The target was the bacterial damage-inducible protein DinB.

Target sequence: MHTPEGLRDLHAPTHRKLAELIAHCGALDPESLNRVLEGFGDGTVRLQLHHAVTAERYWVGVIHGKSRDAEDEAEHPDIASLEALRAQVFAVTDGYLAGVSAAELNTPRPMTTWDGKSHDLAPAHVVLRTVTHIYHHMGQVAAMCRLLGHPVTQGVNYPIVG

Starting minibinder sequence: MSKEVKEILEQAEELNFSDNSEKVGITYDEAEQKARDVVKELKENGGDPEEIKMLKMALKYLF

Predicted starting complex, target first:
Amino acid sequence: MHTPEGLRDLHAPTHRKLAELIAHCGALDPESLNRVLEGFGDGTVRLQLHHAVTAERYWVGVIHGKSRDAEDEAEHPDIASLEALRAQVFAVTDGYLAGVSAAELNTPRPMTTWDGKSHDLAPAHVVLRTVTHIYHHMGQVAAMCRLLGHPVTQGVNYPIVG
Amino acid sequence: MSKEVKEILEQAEELNFSDNSEKVGITYDEAEQKARDVVKELKENGGDPEEIKMLKMALKYLF
Repeated sequence: MHTPEGLRDLHAPTHRKLAELIAHCGALDPESLNRVLEGFGDGTVRLQLHHAVTAERYWVGVIHGKSRDAEDEAEHPDIASLEALRAQVFAVTDGYLAGVSAAELNTPRPMTTWDGKSHDLAPAHVVLRTVTHIYHHMGQVAAMCRLLGHPVTQGVNYPIVG
Repeated sequence: MSKEVKEILEQAEELNFSDNSEKVGITYDEAEQKARDVVKELKENGGDPEEIKMLKMALKYLF
């Protein structure tokens, strides 16, 4: 069982860390921001940051009955546009968590994914997946920044003090 | 949908939605790379846009 308040306390500090990481990447020139690094899937810092943010947008959309998400990577070519996107996605998810009952949050129900398949998912697990997925990709971005010669100055972990 | 694309989508689903991921017989990284390789092949050969989109969405949301 999860509480809306507990998930907001997980989600908000996570977005503060993601915003810090996005701001750190502002030190990368456009060539470095878009350099393909082998072993990182799509392989650029920009696309990794876009992915981390839009996976949350997609999965929260699934909670609301939306089974598709925009393919808008080209609309976010720089750090300022990625931060604006992050803030928009944060507000939608935080608004959902602020208004949801604990019963809805923890009750599995049919949700339709992009492929038209139905899965019995609890909204709480969808939110947990999106938050933990952000840390998965922040770790990759931190490594990419190190390889580019611009290592992060702050950790990318959930802050121990909140 | 082709047999190859359907298999890739089923493998990605099994790795992410099932506790019995060992029965898939490939690693997480192998499934991701297989999906990326098939997307590239379909684009190069004028393949079905819907298959390309389905694989790209799996790559984006499950990996």

All structures and binding outcomes described here were predicted by a model, and none was measured in an experiment.

The first candidate carried the binder mutations R36Y and K56E and was predicted to be neutral. On helix 2, Y36 still lay against the target's G41 and D42 but lacked arginine's salt bridge to D42. On helix 3, reversing the charge at position 56 removed a salt bridge to target E71. Neither bridge appeared essential, and the starting design was kept.

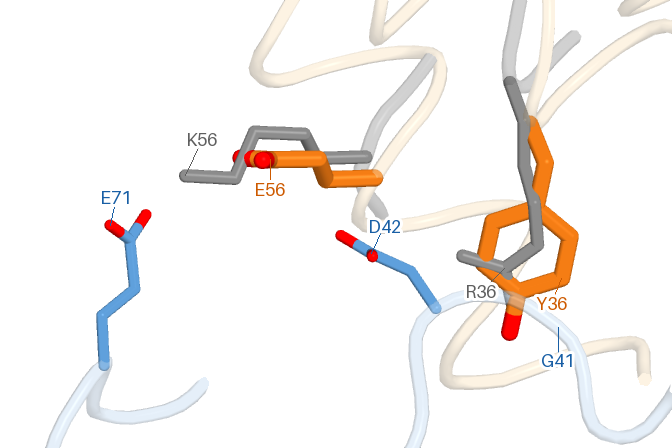
R36Y and K56E beside target G41, D42 and E71, with old side chains in gray, new ones in orange and target residues in blue. In every panel, a dashed line is a polar contact in that particular model; only those that persist from model to model count as bonds in the text.

F17N with F63S ranked worse than the start. The ring of F17, on helix 1, had rested against target H119, which the smaller asparagine only grazed. At the binder's C-terminus, S63 added hydrogen bonds to target H51 and H133, while binder N16 lost its bond to target R129. The new polar contacts may have been too little compensation.

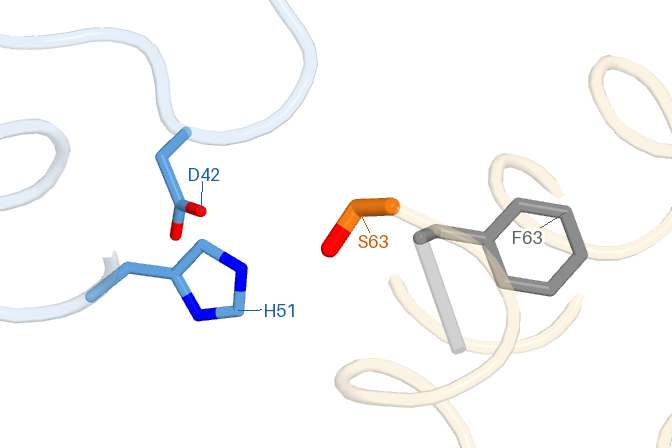
F63S beside target D42 and H51.

The pair F17I and K60L was predicted to be deleterious. I17 still touched target H119. On helix 3, K60 had formed a salt bridge with target E73 and a backbone hydrogen bond with H51; leucine exchanged these for nonpolar contacts with target A55 and Y58. The cost could have come from losing the charge, the aromatic ring or both.

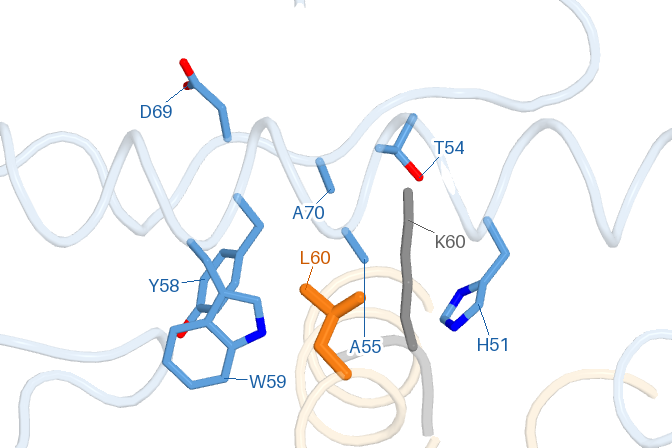
K60L among target H51, A55 and Y58.

Y61F and F63Q left the ranking about the same. Near the end of helix 3, F61 lay among the target's aromatic Y58, W59 and W114, much as tyrosine had. Q63 formed hydrogen bonds to target D42 and moved its backbone bond from target H137 to H133. The pair was tolerated in the model but was not carried forward.

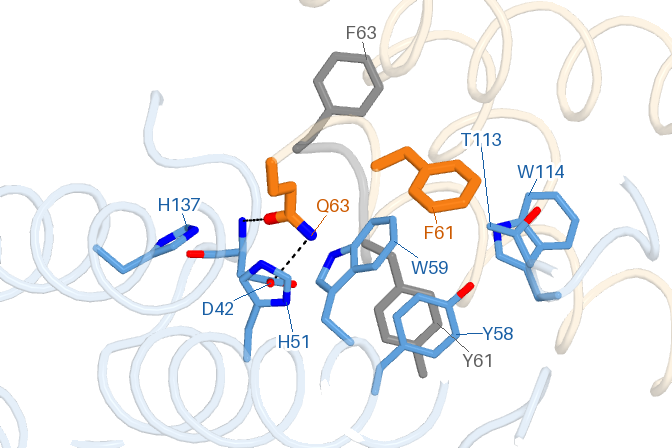
Y61F and F63Q with target D42, H51, Y58, W59 and W114.

A candidate combining E13K and M57N ranked better than the start. On helix 1, E13 had paired with target K117 but also sat near the like-charged D115. Lysine turned that repulsion into a salt bridge and hydrogen-bonded to target T113 and H119. On helix 3, N57 kept methionine's contact with target W114 and added hydrogen bonds to D69 and the backbone of A70. Either mutation could have helped, and both entered the best design so far.

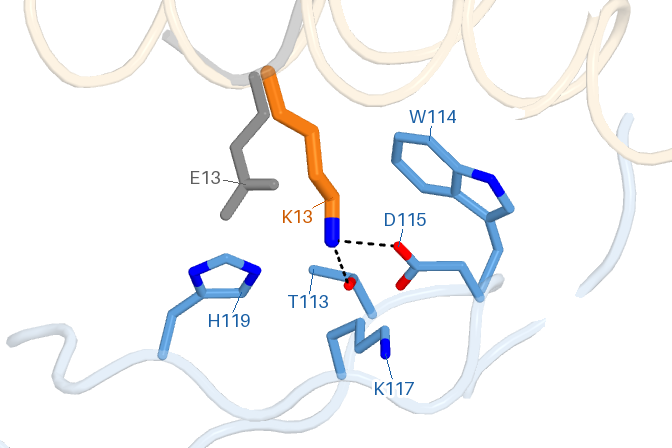
E13K beside target T113, D115, K117 and H119.

R36Q with K53N was inferior by the score to this new design. Q36 kept a hydrogen bond to the backbone of target G41 but lost the salt bridge to D42, and N53, on helix 3, lost the one to target D69. Because removing R36 had been tolerated earlier, K53 seemed the likelier source of the cost.

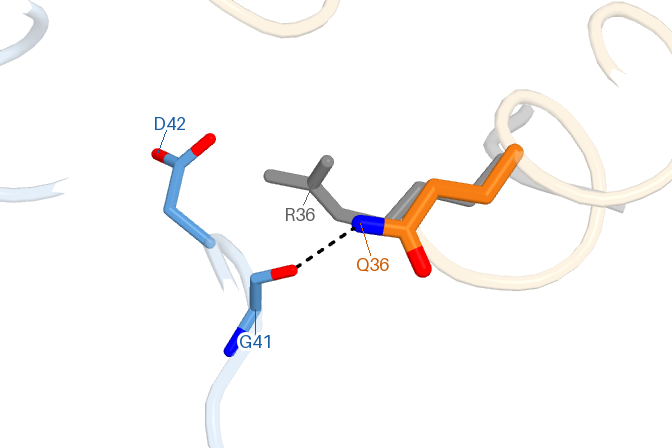
R36Q beside target G41 and D42.

K13N and L62I together ranked lower. N13 hydrogen-bonded to target D115, but the short, neutral side chain gave up the salt bridge and the contacts with target T113, W114 and H119. At the end of helix 3, I62 kept leucine's contacts with target W114 and R129, although the neighboring F63 lost its backbone bonds to target H133 and H137.

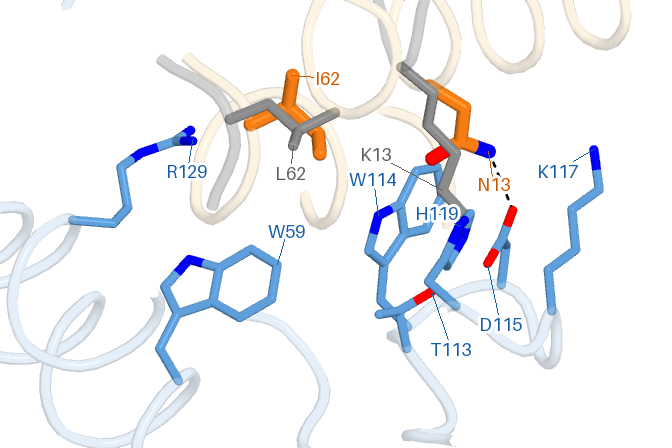
K13N and L62I with target W114, D115, H119 and R129.

V24A with Y61F was predicted to be beneficial. Position 24, in a binder loop, made no lasting target contact before or after. F61 stayed against target Y58, W59 and W114, while tyrosine's hydrogen bonds to the backbone of target D69 and A70 disappeared. This largely aromatic pocket may have preferred a ring with no hydroxyl to desolvate, though Y61F had brought no gain alongside F63Q. Both mutations were carried forward.

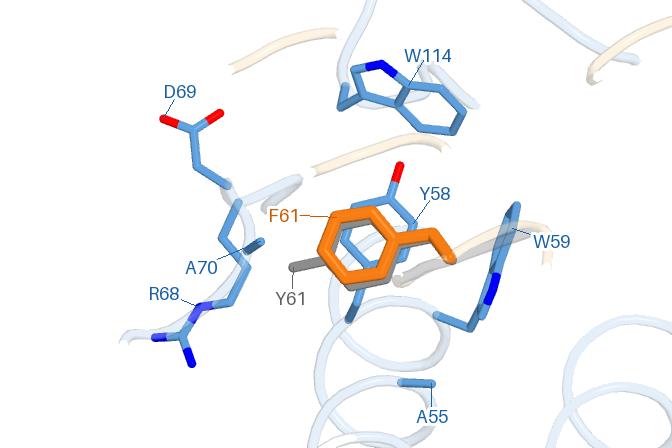
Y61F among target Y58, W59, D69, A70 and W114.

With K43E and F61H, the design ranked far worse. Neither residue at position 43, on helix 2, engaged the target. H61 remained among target Y58, W59 and W114 but no longer reached D69 or A70. The smaller, more polar ring probably suited the pocket poorly, although an indirect effect of the charge reversal could not be excluded.

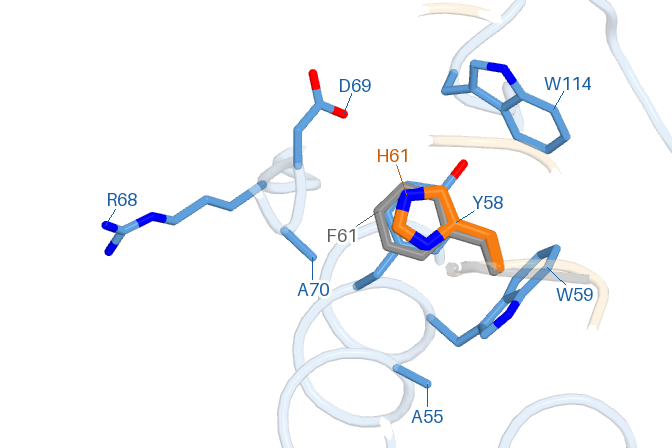
F61H among target Y58, W59, D69, A70 and W114.

F17H and A58L were predicted to be severely damaging. H17 lost phenylalanine's contacts with target H119 and L121. On helix 3, L58 touched target W114 as alanine had, but its bulk may have disturbed the fit nearby, since binder K13 and M54 both lost interactions with target D115.

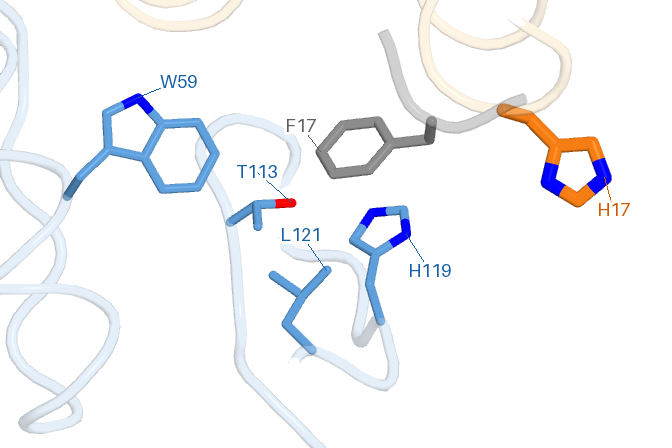
F17H with target W59, H119 and L121.

The candidate bearing N57G and L62F ranked much lower. Glycine, which has no side chain and tends to destabilize helices, lost the hydrogen bonds to target D69 and A70 and scarcely reached W114. F62 preserved leucine's contacts with target W114 and R129, so the more evident loss was at position 57.

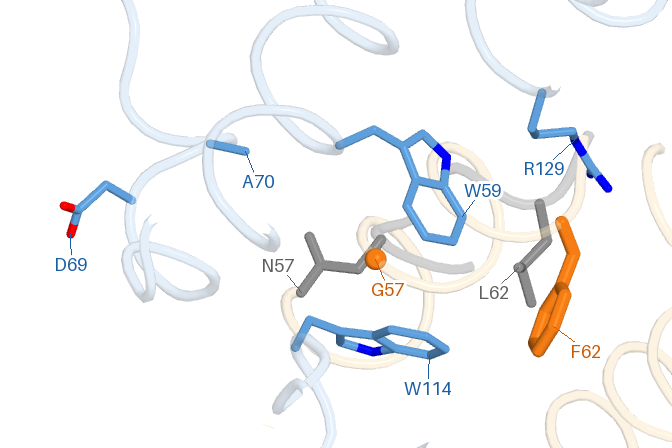
L62F and N57G with target D69, A70, W114 and R129.

K13Y with E32Q was greatly inferior by the score. Y13 hydrogen-bonded to target T113 and D115 and lay against W114 and H119, but could not form lysine's salt bridge. Position 32, on helix 2, only brushed target G41 in either form. Binder F63 also lost its bonds to target H133 and H137. Broader contact at position 13 apparently did not substitute for charge.

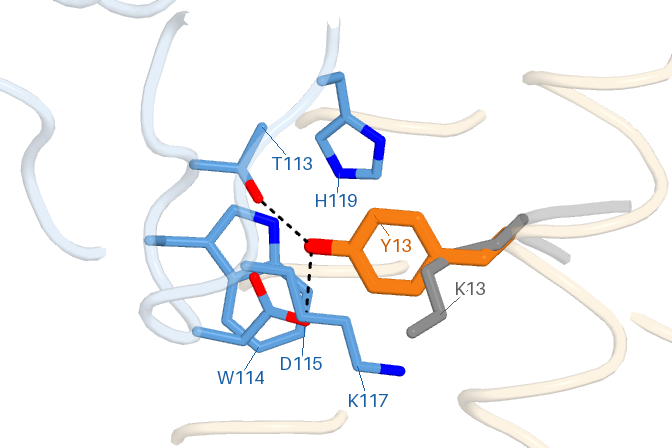
K13Y beside target T113, W114, D115 and H119.

Introducing N57F and F61L was predicted to be strongly deleterious. F57 touched target D69 and W114 but could not reproduce asparagine's hydrogen bonds. L61 stayed against target Y58 and W114 while losing D69 and A70, and binder K53 lost its salt bridge to D69. Both mutations thus appeared to loosen the hold on the same target loop.

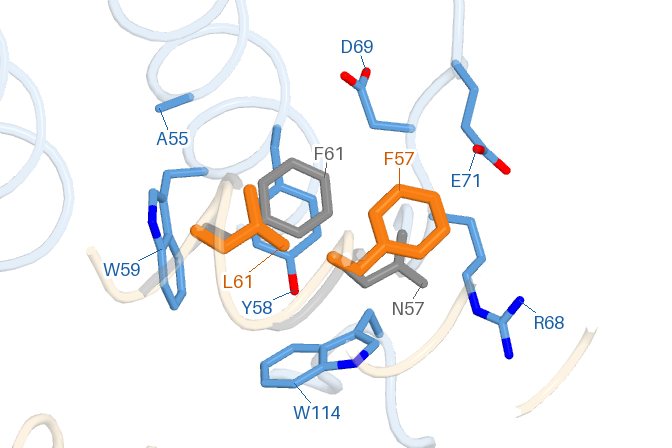
F61L and N57F with target Y58, W59, D69 and W114.

K6E with D19G ranked higher and became the best design so far. Neither position 6, on helix 1, nor position 19, in the following loop, made persistent contact with the target. Elsewhere, binder N16 settled against target R129 and binder M54 gained a backbone hydrogen bond to target W114, while binder R36 lost its salt bridge. These mixed changes did not clearly explain the gain.

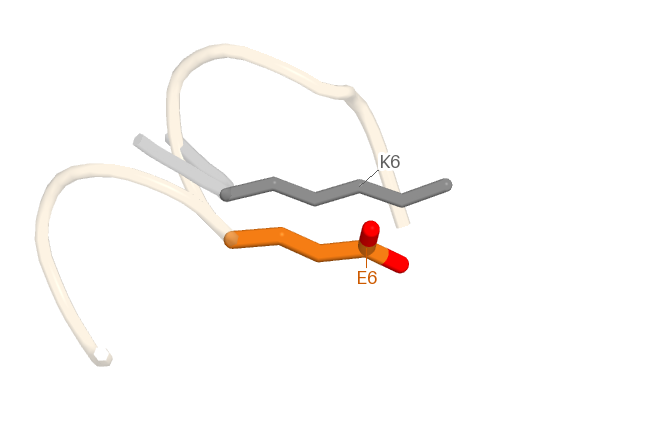
K6E on the binder, with no target residue near enough to be drawn.

Against that design, K56E and F61Y ranked worse. E56 lost a faint contact with target A70 and brought negative charge toward an acidic region. Y61 kept target Y58 and W114 but no longer touched R68, D69 or A70, and the bonds from binder K53 and N57 to D69 were lost. The result was consistent with a preference for phenylalanine, without isolating it.

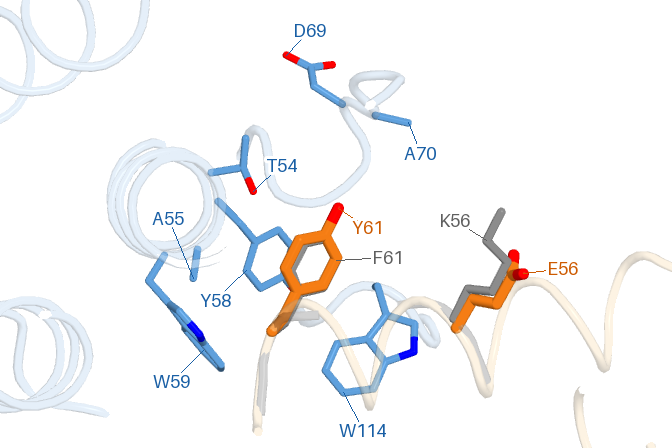
F61Y and K56E with target Y58, W59, D69, A70 and W114.

The combination of L9F and M54V was predicted to be highly damaging. On helix 1, F9 gained contact with target W114 and D115. On helix 3, however, M54 had lain against those same residues and bonded to W114 through the backbone, whereas valine hardly reached W114. A short, branched side chain was probably a poor replacement for methionine, though the new ring may also have crowded the site.

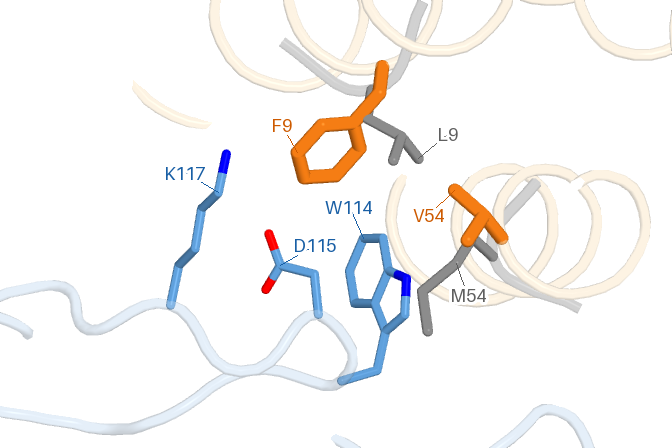
L9F and M54V beside target W114, D115 and K117.

K13R with N57T ranked far lower. Arginine preserved the salt bridge to target D115 but pressed against the positively charged K117 instead of H119. T57 kept contact with target W114 and lost the hydrogen bonds to D69 and A70. Preserving charge and polarity was evidently not enough, perhaps because the reach of each side chain had changed.

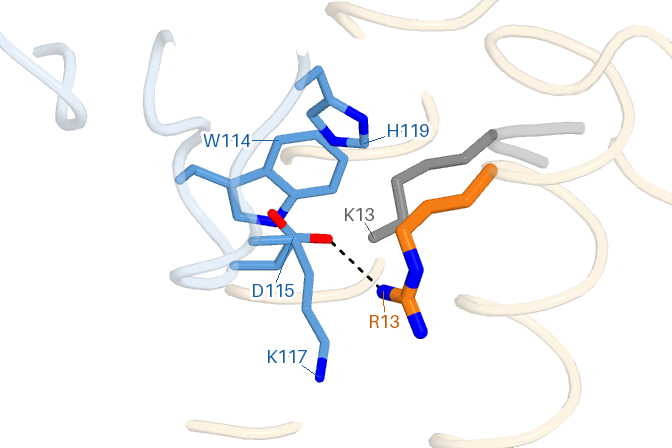
K13R beside target D115, K117 and H119.

K53N and F61D produced a candidate far inferior by the score. N53 traded the salt bridge to target D69 for a hydrogen bond to R68. D61 hydrogen-bonded to target Y58 but lost contact with R68, D69 and A70, and the binder shifted on the target. Placing a carboxylate among aromatic rings was probably costly.

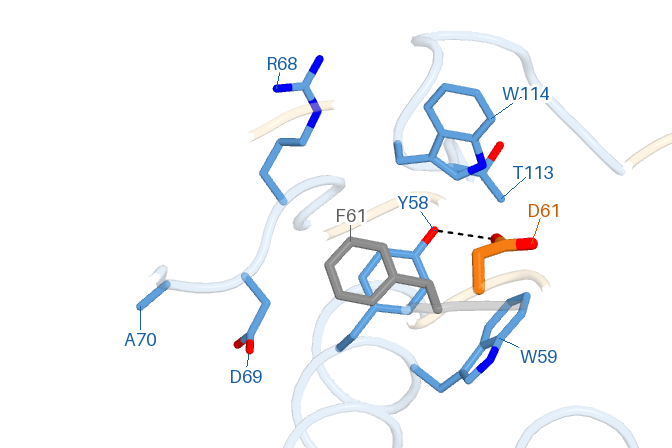
F61D among target Y58, W59, D69 and W114.

E14Q with N57M was predicted to be deleterious. Position 14, on helix 1, had no stable target contact in either form. M57 touched target E71 and W114 but lacked the hydrogen bonds to D69 and A70. This reversion suggested that asparagine had contributed to the earlier gain alongside E13K.

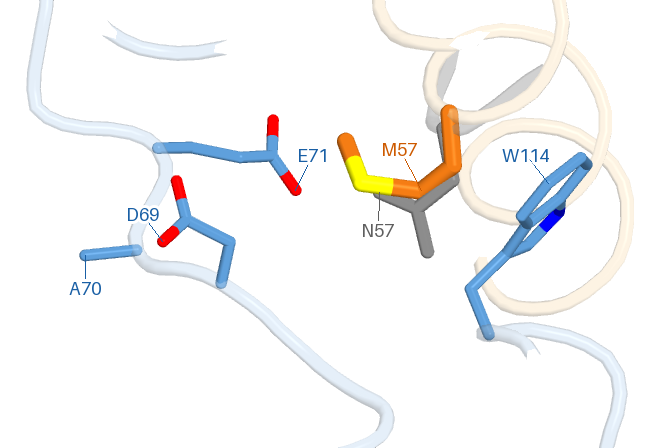
N57M beside target D69, A70, E71 and W114.

The best design overall carried K6E, E13K, D19G, V24A, M57N and Y61F. It ranked far better than the start, and its interface was predicted with confidence.

Final sequence: MSKEVEEILEQAKELNFSGNSEKAGITYDEAEQKARDVVKELKENGGDPEEIKMLKNALKFLF

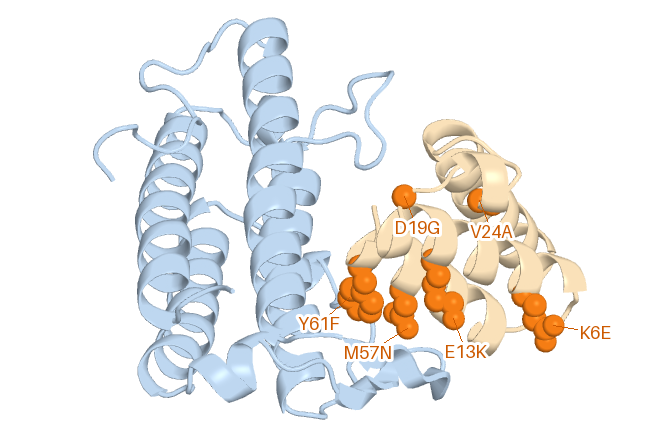
The final complex, with the target in pale blue, the binder in pale orange and side chains that differ from the start as orange spheres.

Against DinB, the predictions favored a binder whose helix 3 surrounded target W114 with M54, N57, A58, F61 and L62. Position 61 was best served by phenylalanine, a nonpolar ring beside target Y58 and W114, and position 57 by asparagine, which could hydrogen-bond to target D69 and A70. Around this center, the favored design placed lysines at 13, 53 and 60 opposite target D115, D69 and the pair D42 and E73, respectively. It also kept F17 against target H119, and backbone bonds from L62 and F63 to target R129, H133 and H137.

Because mutations came in pairs, individual preferences remained inferences. The predictions disfavored candidates with smaller or charged residues at 61, replacements for K13, F17 or N57, uncharged residues at 53 or 60, valine at 54, or added bulk at 58. New contacts generally brought no predicted benefit when they came at the expense of the lysine salt bridges, the hydrogen bonds of N57 or the close fit around target W114.